Interviewer: Which surface of the target does the binder cover?

Designer: A mostly helical face of a phosphopantetheine-binding protein from Streptomyces gilvifuscus, with leucines and alanines bordered by acidic residues and loops. The binder is a nanobody, numbered sequentially along its chain. Every structure here is computed, and each outcome is inferred from a predicted interface rather than measured.

Interviewer: The target sequence is: VFDSADAATQPGTEAEQLIADIWSEVLDLPGLDIHTNFFALGGHSLLATRIVSRLRAALNTDIPLALIFDNPTIHTMAIALEELLLETVAEPTAADGASIERTPS

The starting nanobody, our first baseline, is: QVQLVESGGGSAQPGGSLRLSCAVSGSTDKILNDGWFRQAPGKQRELVARIWPGFEVTNYADSVKGRFTISRDNGWNTVYLQSNSLKPEDSAVYYCNVGLQRSGTLRFNDYWGQGTQVTVSS

This is the structural model for those sequences.
């Protein structure tokens, strides 16, 4: 059965999907529209920090907090993220070598 | 358990080529990013090339652009670095790095290979 919440503009790219999933978890809001402003959803600097921290972990690269402030929708953030990755500064977290298993679940 | 199997390193003459491979086994988790880093003696580990396959984005260090190509094999979970026009300054230990997302979650794990030596004669 179709619900009006399902009429929100859904993610259309992998970048949009990843960002949407992280925003949904951090904001505790399902079914986010990719054009809705982060701050209109109740976002603020602490939540922005958590979102960026999760993106850094997912993509294994430094992502500035400014990304979300300058690009405050899922759609615009996805565009900016892809542009950032083309110019990426990698931040490796371990230099020990060996395959290291972290607790996955 | 996740295992990374690196191969393809060795010795080359200046101007030569090597093809590095890194195969991921022991997991069906989604690969979000993979790539190659290198470390020469006395230097910090530096990015060589990285790919985010779902985004179709690649990135290269300036020092290797136009000479090295990162690619992935469909369905085999293997990332390659085709290293052409090799120079003595490319000599280093090359490390494969893979970022995985556990299926159905927002949990992300990062894995490094043991490293493979590339030596280009001076």
């Amino acid at each position: 059965v179709f619900d009006s919440a399902d009429a929100a503009t859904q993610p259309g790219t992998e970048a949009e999907q990843l960002i949407a999933d992280i925003w949904s978890e951090v904001l505790d809001l399902p079914g986010l529209d990719i054009h809705t402003n982060f701050f209109a959803l109740g976002g603020h600097s602490l939540l922005a920090t958590r979102i960026v921290s999760r993106l850094r972990a997912a993509l294994n690269t430094d992502i500035p907090l400014a990304l979300i402030f300058d690009n405050p929708t899922i759609h615009t953030m996805a565009i900016a993220l892809e542009e950032l990755l083309l110019e990426t500064v990698a931040e490796p977290t371990a230099a020990d070598g060996a395959s290291i298993e972290r607790t996955p679940s | 358990q996740v295992q990374l199997v690196e191969s393809g390193g060795g010795s080359a003459q200046p101007g030569g080529s090597l093809r590095l491979s890194c195969a991921v086994s022991g997991s069906t988790d989604k690969i979000l990013n993979d790539g190659w880093f290198r470390q020469a003696p006395g230097k910090q580990r530096e990015l060589v090339a990285r790919i985010w396959p779902g985004f179709e984005v690649t990135n290269y260090a300036d020092s290797v652009k136009g000479r090295f190509t990162i690619s992935r094999d469909n369905g085999w979970n293997t990332v390659y670095l085709q290293s052409n026009s090799l120079k003595p300054e490319d000599s280093a230990v090359y490390y494969c790095n893979v970022g995985l997302q556990r299926s159905g979650t927002l949990r992300f794990n990062d894995y490094w290979g043991q490293g493979t030596q590339v030596t280009v004669s001076s």

Suppose W52->F and D110->A were introduced into the binder. What would happen to its binding?

Designer: It is predicted to improve. In CDR2, F52 still lies against the target's L85 and L59, but loses tryptophan's hydrogen bond to the L59 backbone. In CDR3, A110 gives up a hydrogen bond to the target's N60 and only grazes N60 and E101. This variant alone cannot tell us which replacement helps. Both enter the baseline.

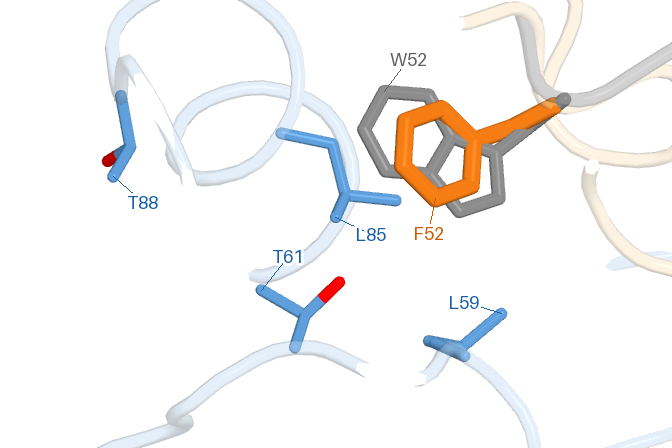
W52->F near the target's L59 and L85, with the old side chain gray, the new one orange and target residues blue. Here and below, any dashes link polar atoms that lie close in one sampled model; only those that persist from model to model count as bonds in the text.

Interviewer: Does binding get worse or better with V57->H and L106->I?

Designer: Much worse, by prediction. V57 in CDR2 touches the target's E82, L85 and L86, while the more polar histidine keeps only L86. I106 in CDR3 stays against the target's D21, I22 and E25, but the backbone hydrogen bond to its R54 goes. Either loss could matter, and the baseline stands.

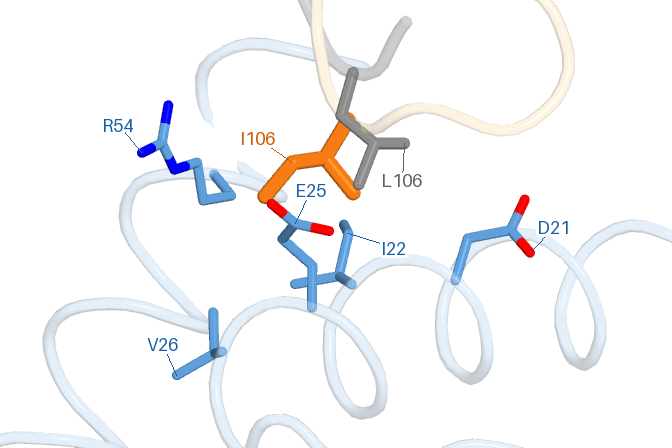
L106->I beside the target's D21, I22, E25 and R54.

Interviewer: Tell me what N59->V and N109->R do to affinity.

Designer: They leave predicted affinity about the same. The binder's N59, in CDR2, hydrogen-bonds to the backbone of the target's L85 and T88. Valine substitutes a nonpolar contact with L86, perhaps an even trade. Position 109 in CDR3 has no lasting contact either way. Neither replacement is kept.

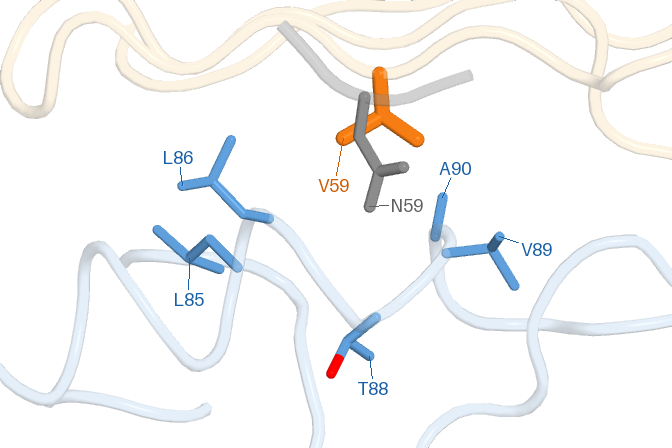
N59->V beside the target's L85, L86 and T88.

Interviewer: What happens to binding with L32->F and F55->T?

Designer: It is expected to fall sharply, and the binder can no longer be placed reliably. In the baseline, L32 in CDR1 rests on the target's A58, and F55 in CDR2 fills a largely hydrophobic patch formed by the target's A15, L59, L81, E82 and L85. Threonine may be too small and polar there, or the new ring at 32 too bulky. Both are dropped.

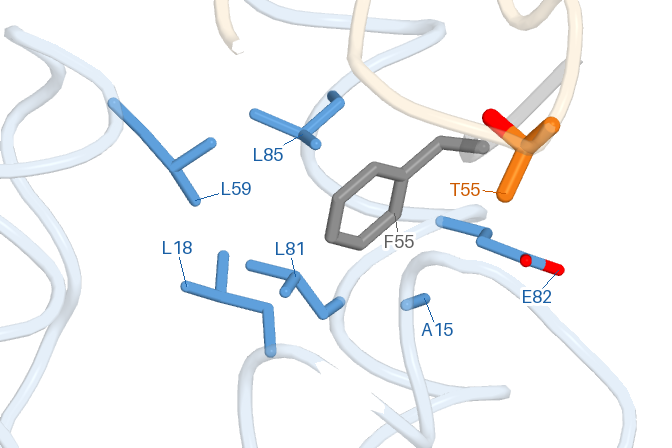
F55->T among the target's A15, L59, L81 and L85.

Interviewer: Is binding preserved with R50->D and Y111->V?

Designer: No, it is predicted to be greatly reduced, with no trustworthy pose. R50 in CDR2 hydrogen-bonds to the target's T61 and the backbone of L59 and N60, while Y111 in CDR3 touches its T103. Aspartate is short and cannot donate those bonds, a plausible cause, though valine may contribute. The baseline stays.

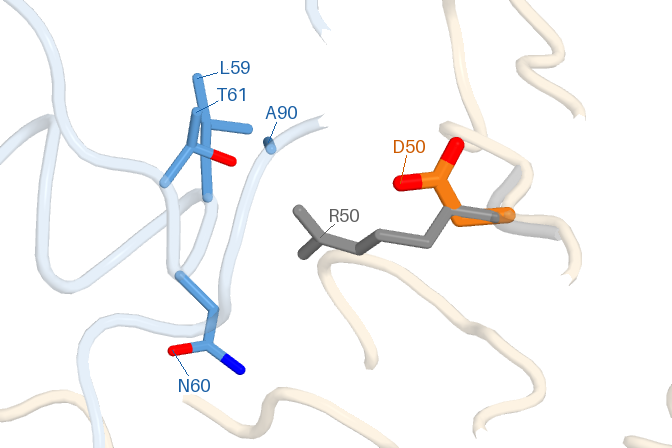
R50->D near the target's L59, N60 and T61, with the variant laid onto the earlier pose.

Interviewer: Is F52->W a gain-of-affinity replacement?

Designer: Yes, predicted affinity improves, and this becomes the baseline. Tryptophan keeps the contacts with the target's L59 and L85, and its ring NH restores the hydrogen bond to the L59 backbone. The binder's N33 also gains a hydrogen bond to the target's N60, while R50 loses its bond to T61.

Only D110->A now differs from the start, so it accounts for the net gain. Removing a negative charge near an acidic target may be the reason.

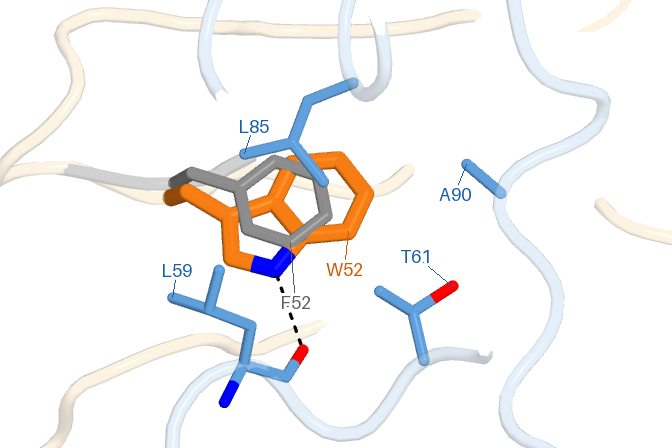
F52->W beside the target's L59 and L85.

Interviewer: Suppose F55->V and N109->Y were introduced. What would binding do?

Designer: It would probably weaken greatly, and the modelled pose becomes uncertain. Valine is hydrophobic, but may be too short to span the target's patch from A15 to L85. The binder's N109 has no regular contact to lose, so I suspect position 55, without being able to separate them. Neither is kept.

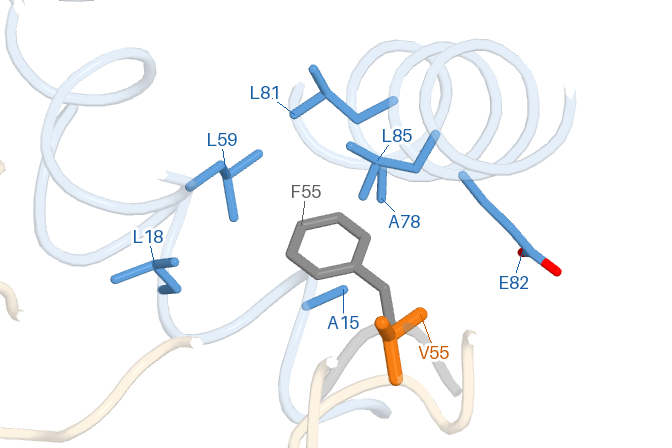
F55->V among the target's A15, L59, L81 and L85, with the variant laid onto the earlier pose.

Interviewer: Does binding get worse or better with F55->R alone?

Designer: Far worse, by prediction, and no convincing arrangement of the complex emerges. Here position 55 is solely responsible. Arginine has length, but would put a charge among the target's leucines, which presumably suit a flat, nonpolar ring. F55 stays.

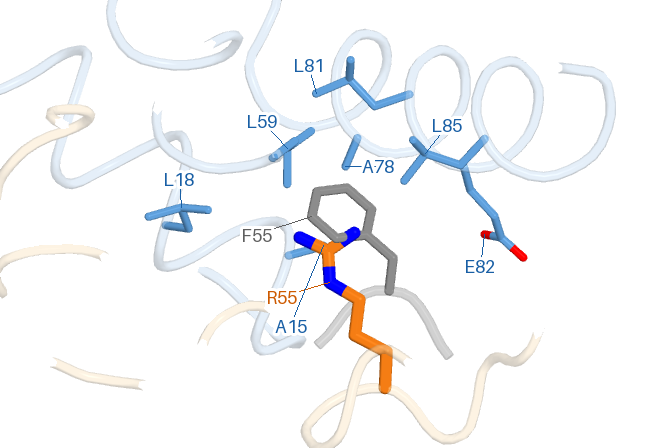
F55->R among the target's L59, L81 and L85, with the variant laid onto the earlier pose.

Interviewer: Tell me what F55->L and Y111->K do to affinity.

Designer: They lower predicted affinity a great deal. Leucine reaches the target's A15 and L59 but loses L81, E82 and L85. Lysine gives up Y111's contact with the target's E101, despite its opposite charge. The binder also loses K30's salt bridge to the target's E14 and G54's backbone bond to A15, suggesting that this whole edge loosens. The baseline is unchanged.

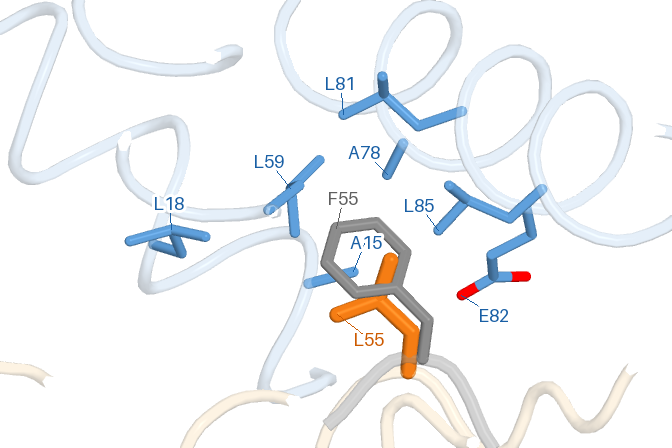
F55->L among the target's A15, L59, L81 and L85.

Interviewer: What happens to binding in the N33->E variant?

Designer: It is predicted to drop steeply. N33 in CDR1 hydrogen-bonds to the target's N60 and the backbone of A58. Glutamate keeps N60 but loses A58, probably because a carboxylate cannot donate to a backbone carbonyl as an amide can. N33 stays.

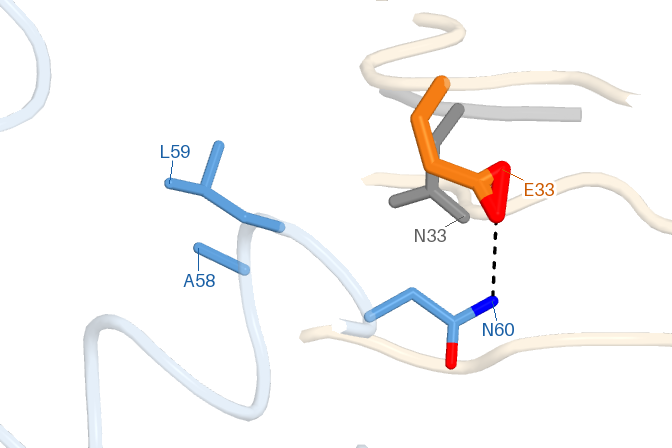
N33->E beside the target's A58, L59 and N60.

Interviewer: Is binding preserved with G54->A and F55->L?

Designer: No, the prediction is weaker binding. A54 in CDR2 retains the backbone hydrogen bond to the target's A15. This time L55 holds A15, L81, E82 and L85 but misses the target's L59. In both leucine variants it covers only part of what phenylalanine does, although neither isolates that replacement. Both changes are set aside.

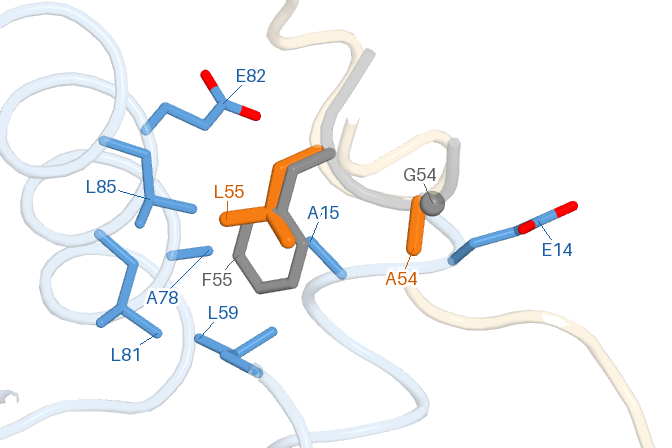
F55->L and G54->A near the target's A15, L59, L81 and L85.

Interviewer: Is N33->Y a gain-of-affinity replacement?

Designer: No, it reduces predicted affinity. Tyrosine leans against the target's L59 and N60 but loses the hydrogen bonds to A58 and N60. The binder shifts, and its framework residues F37 and W112 leave the target's P92. As with glutamate, a larger side chain seems unable to reproduce asparagine's close bonding. The baseline holds.

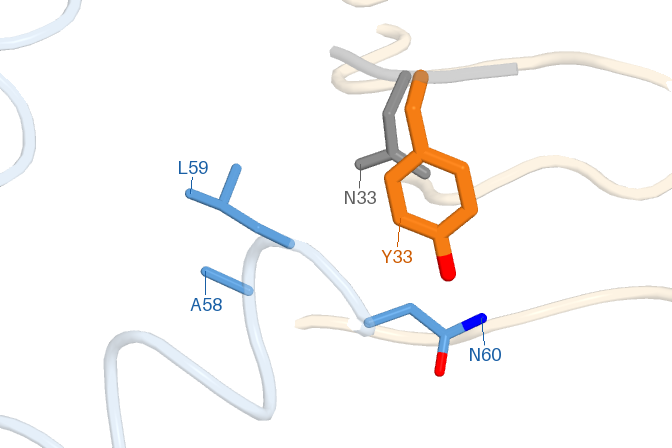
N33->Y near the target's A58, L59 and N60, with the old binder laid onto the new pose.

Interviewer: Suppose R107->P were introduced. What would happen to binding?

Designer: It would be expected to weaken severely, with the binder's position left in doubt. R107 makes no steady contact with the target, so lost contacts don't explain it. Proline restricts the backbone and may distort CDR3 between L106 and F108, which both touch the target. It is not kept.

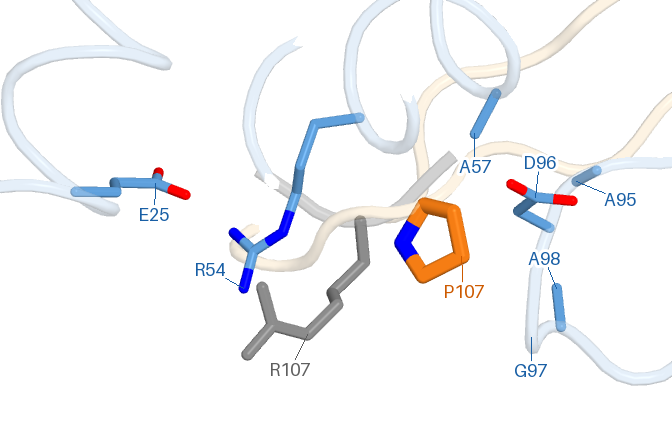
R107->P with the target's E25, R54 and A57 nearby.

Interviewer: Does binding get worse or better with F55->I and V57->R?

Designer: Much worse, by prediction, and no dependable pose appears. Isoleucine lacks the ring's breadth, and arginine brings a charge to where valine meets the target's L85 and L86. Either could disrupt CDR2's hydrophobic contact, and neither is carried forward.

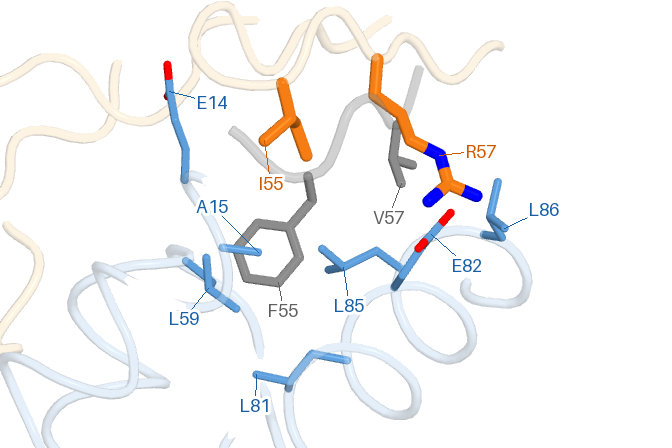
F55->I and V57->R near the target's L59, L81, L85 and L86, with the variant laid onto the earlier pose.

Interviewer: Tell me what K30->R and G54->L do to affinity.

Designer: They raise predicted affinity, and both join the baseline. R30 in CDR1 maintains the salt bridge with the target's E14. L54 keeps the backbone bond to A15 and adds contacts with E14 and L18, where glycine offers no side chain. The binder's R50 also regains its bond to the target's T61. Leucine's extra packing is an attractive explanation, but the replacements come together.

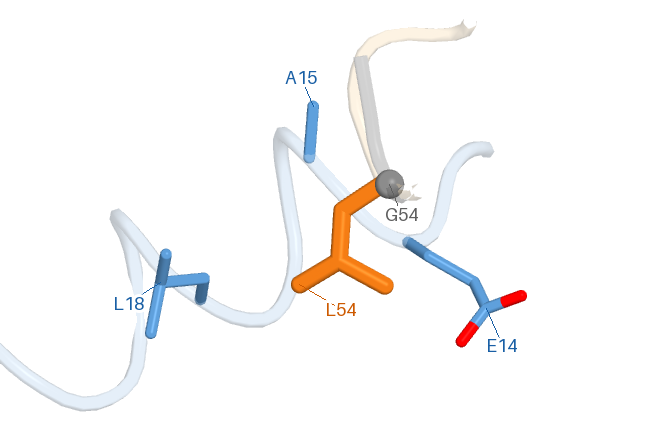
G54->L beside the target's E14, A15 and L18.

Interviewer: What happens to binding with R107->G and Y111->F?

Designer: In the prediction it stays about level. Position 107 still has no lasting contact, and F111 loses tyrosine's contact with the target's E101. Tolerance of glycine suggests that proline's trouble is backbone shape rather than the missing arginine. The baseline remains.

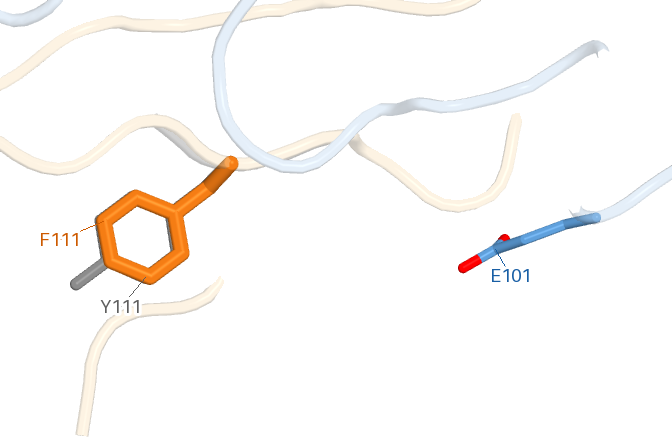
Y111->F near the target's E101.

Interviewer: Which design comes out best overall?

Designer: The one carrying K30->R, G54->L and D110->A. It is predicted to bind far better than the start, with a confidently modelled interface.

Its sequence is: QVQLVESGGGSAQPGGSLRLSCAVSGSTDRILNDGWFRQAPGKQRELVARIWPLFEVTNYADSVKGRFTISRDNGWNTVYLQSNSLKPEDSAVYYCNVGLQRSGTLRFNAYWGQGTQVTVSS

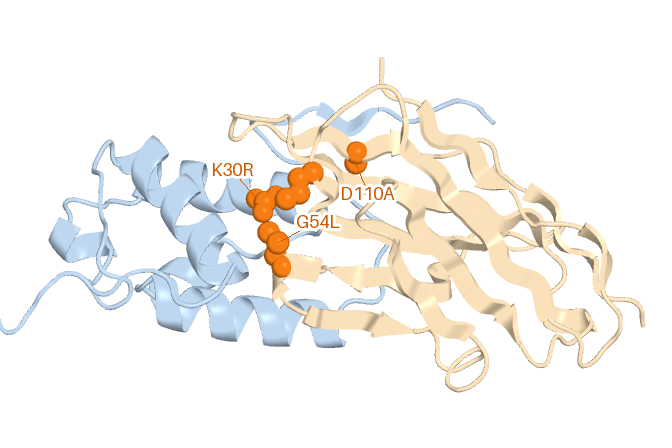
The whole final complex, with the target pale blue, the binder pale orange and side chains that differ from the start as orange spheres.

Interviewer: What does this target want from a binder?

Designer: The predictions favor a hydrophobic CDR2, with F55 spanning the target's A15, L59, L81 and L85, V57 against L85 and L86, and L54 reaching L18. In CDR3, L106 and F108 cover the target's L18, I22 and their neighbours.

Around that core, they favor hydrogen-bond donors facing the target's A58 to T61 stretch, supplied by the binder's N33, R50 and W52. A positive residue at binder position 30 suits the target's E14, and alanine does better than aspartate at 110.

They argue against glutamate or tyrosine at 33, proline at 107 and arginine at 55. Every variant with a smaller side chain at 55 also fares worse, always alongside another replacement, so the predictions favor keeping that phenylalanine.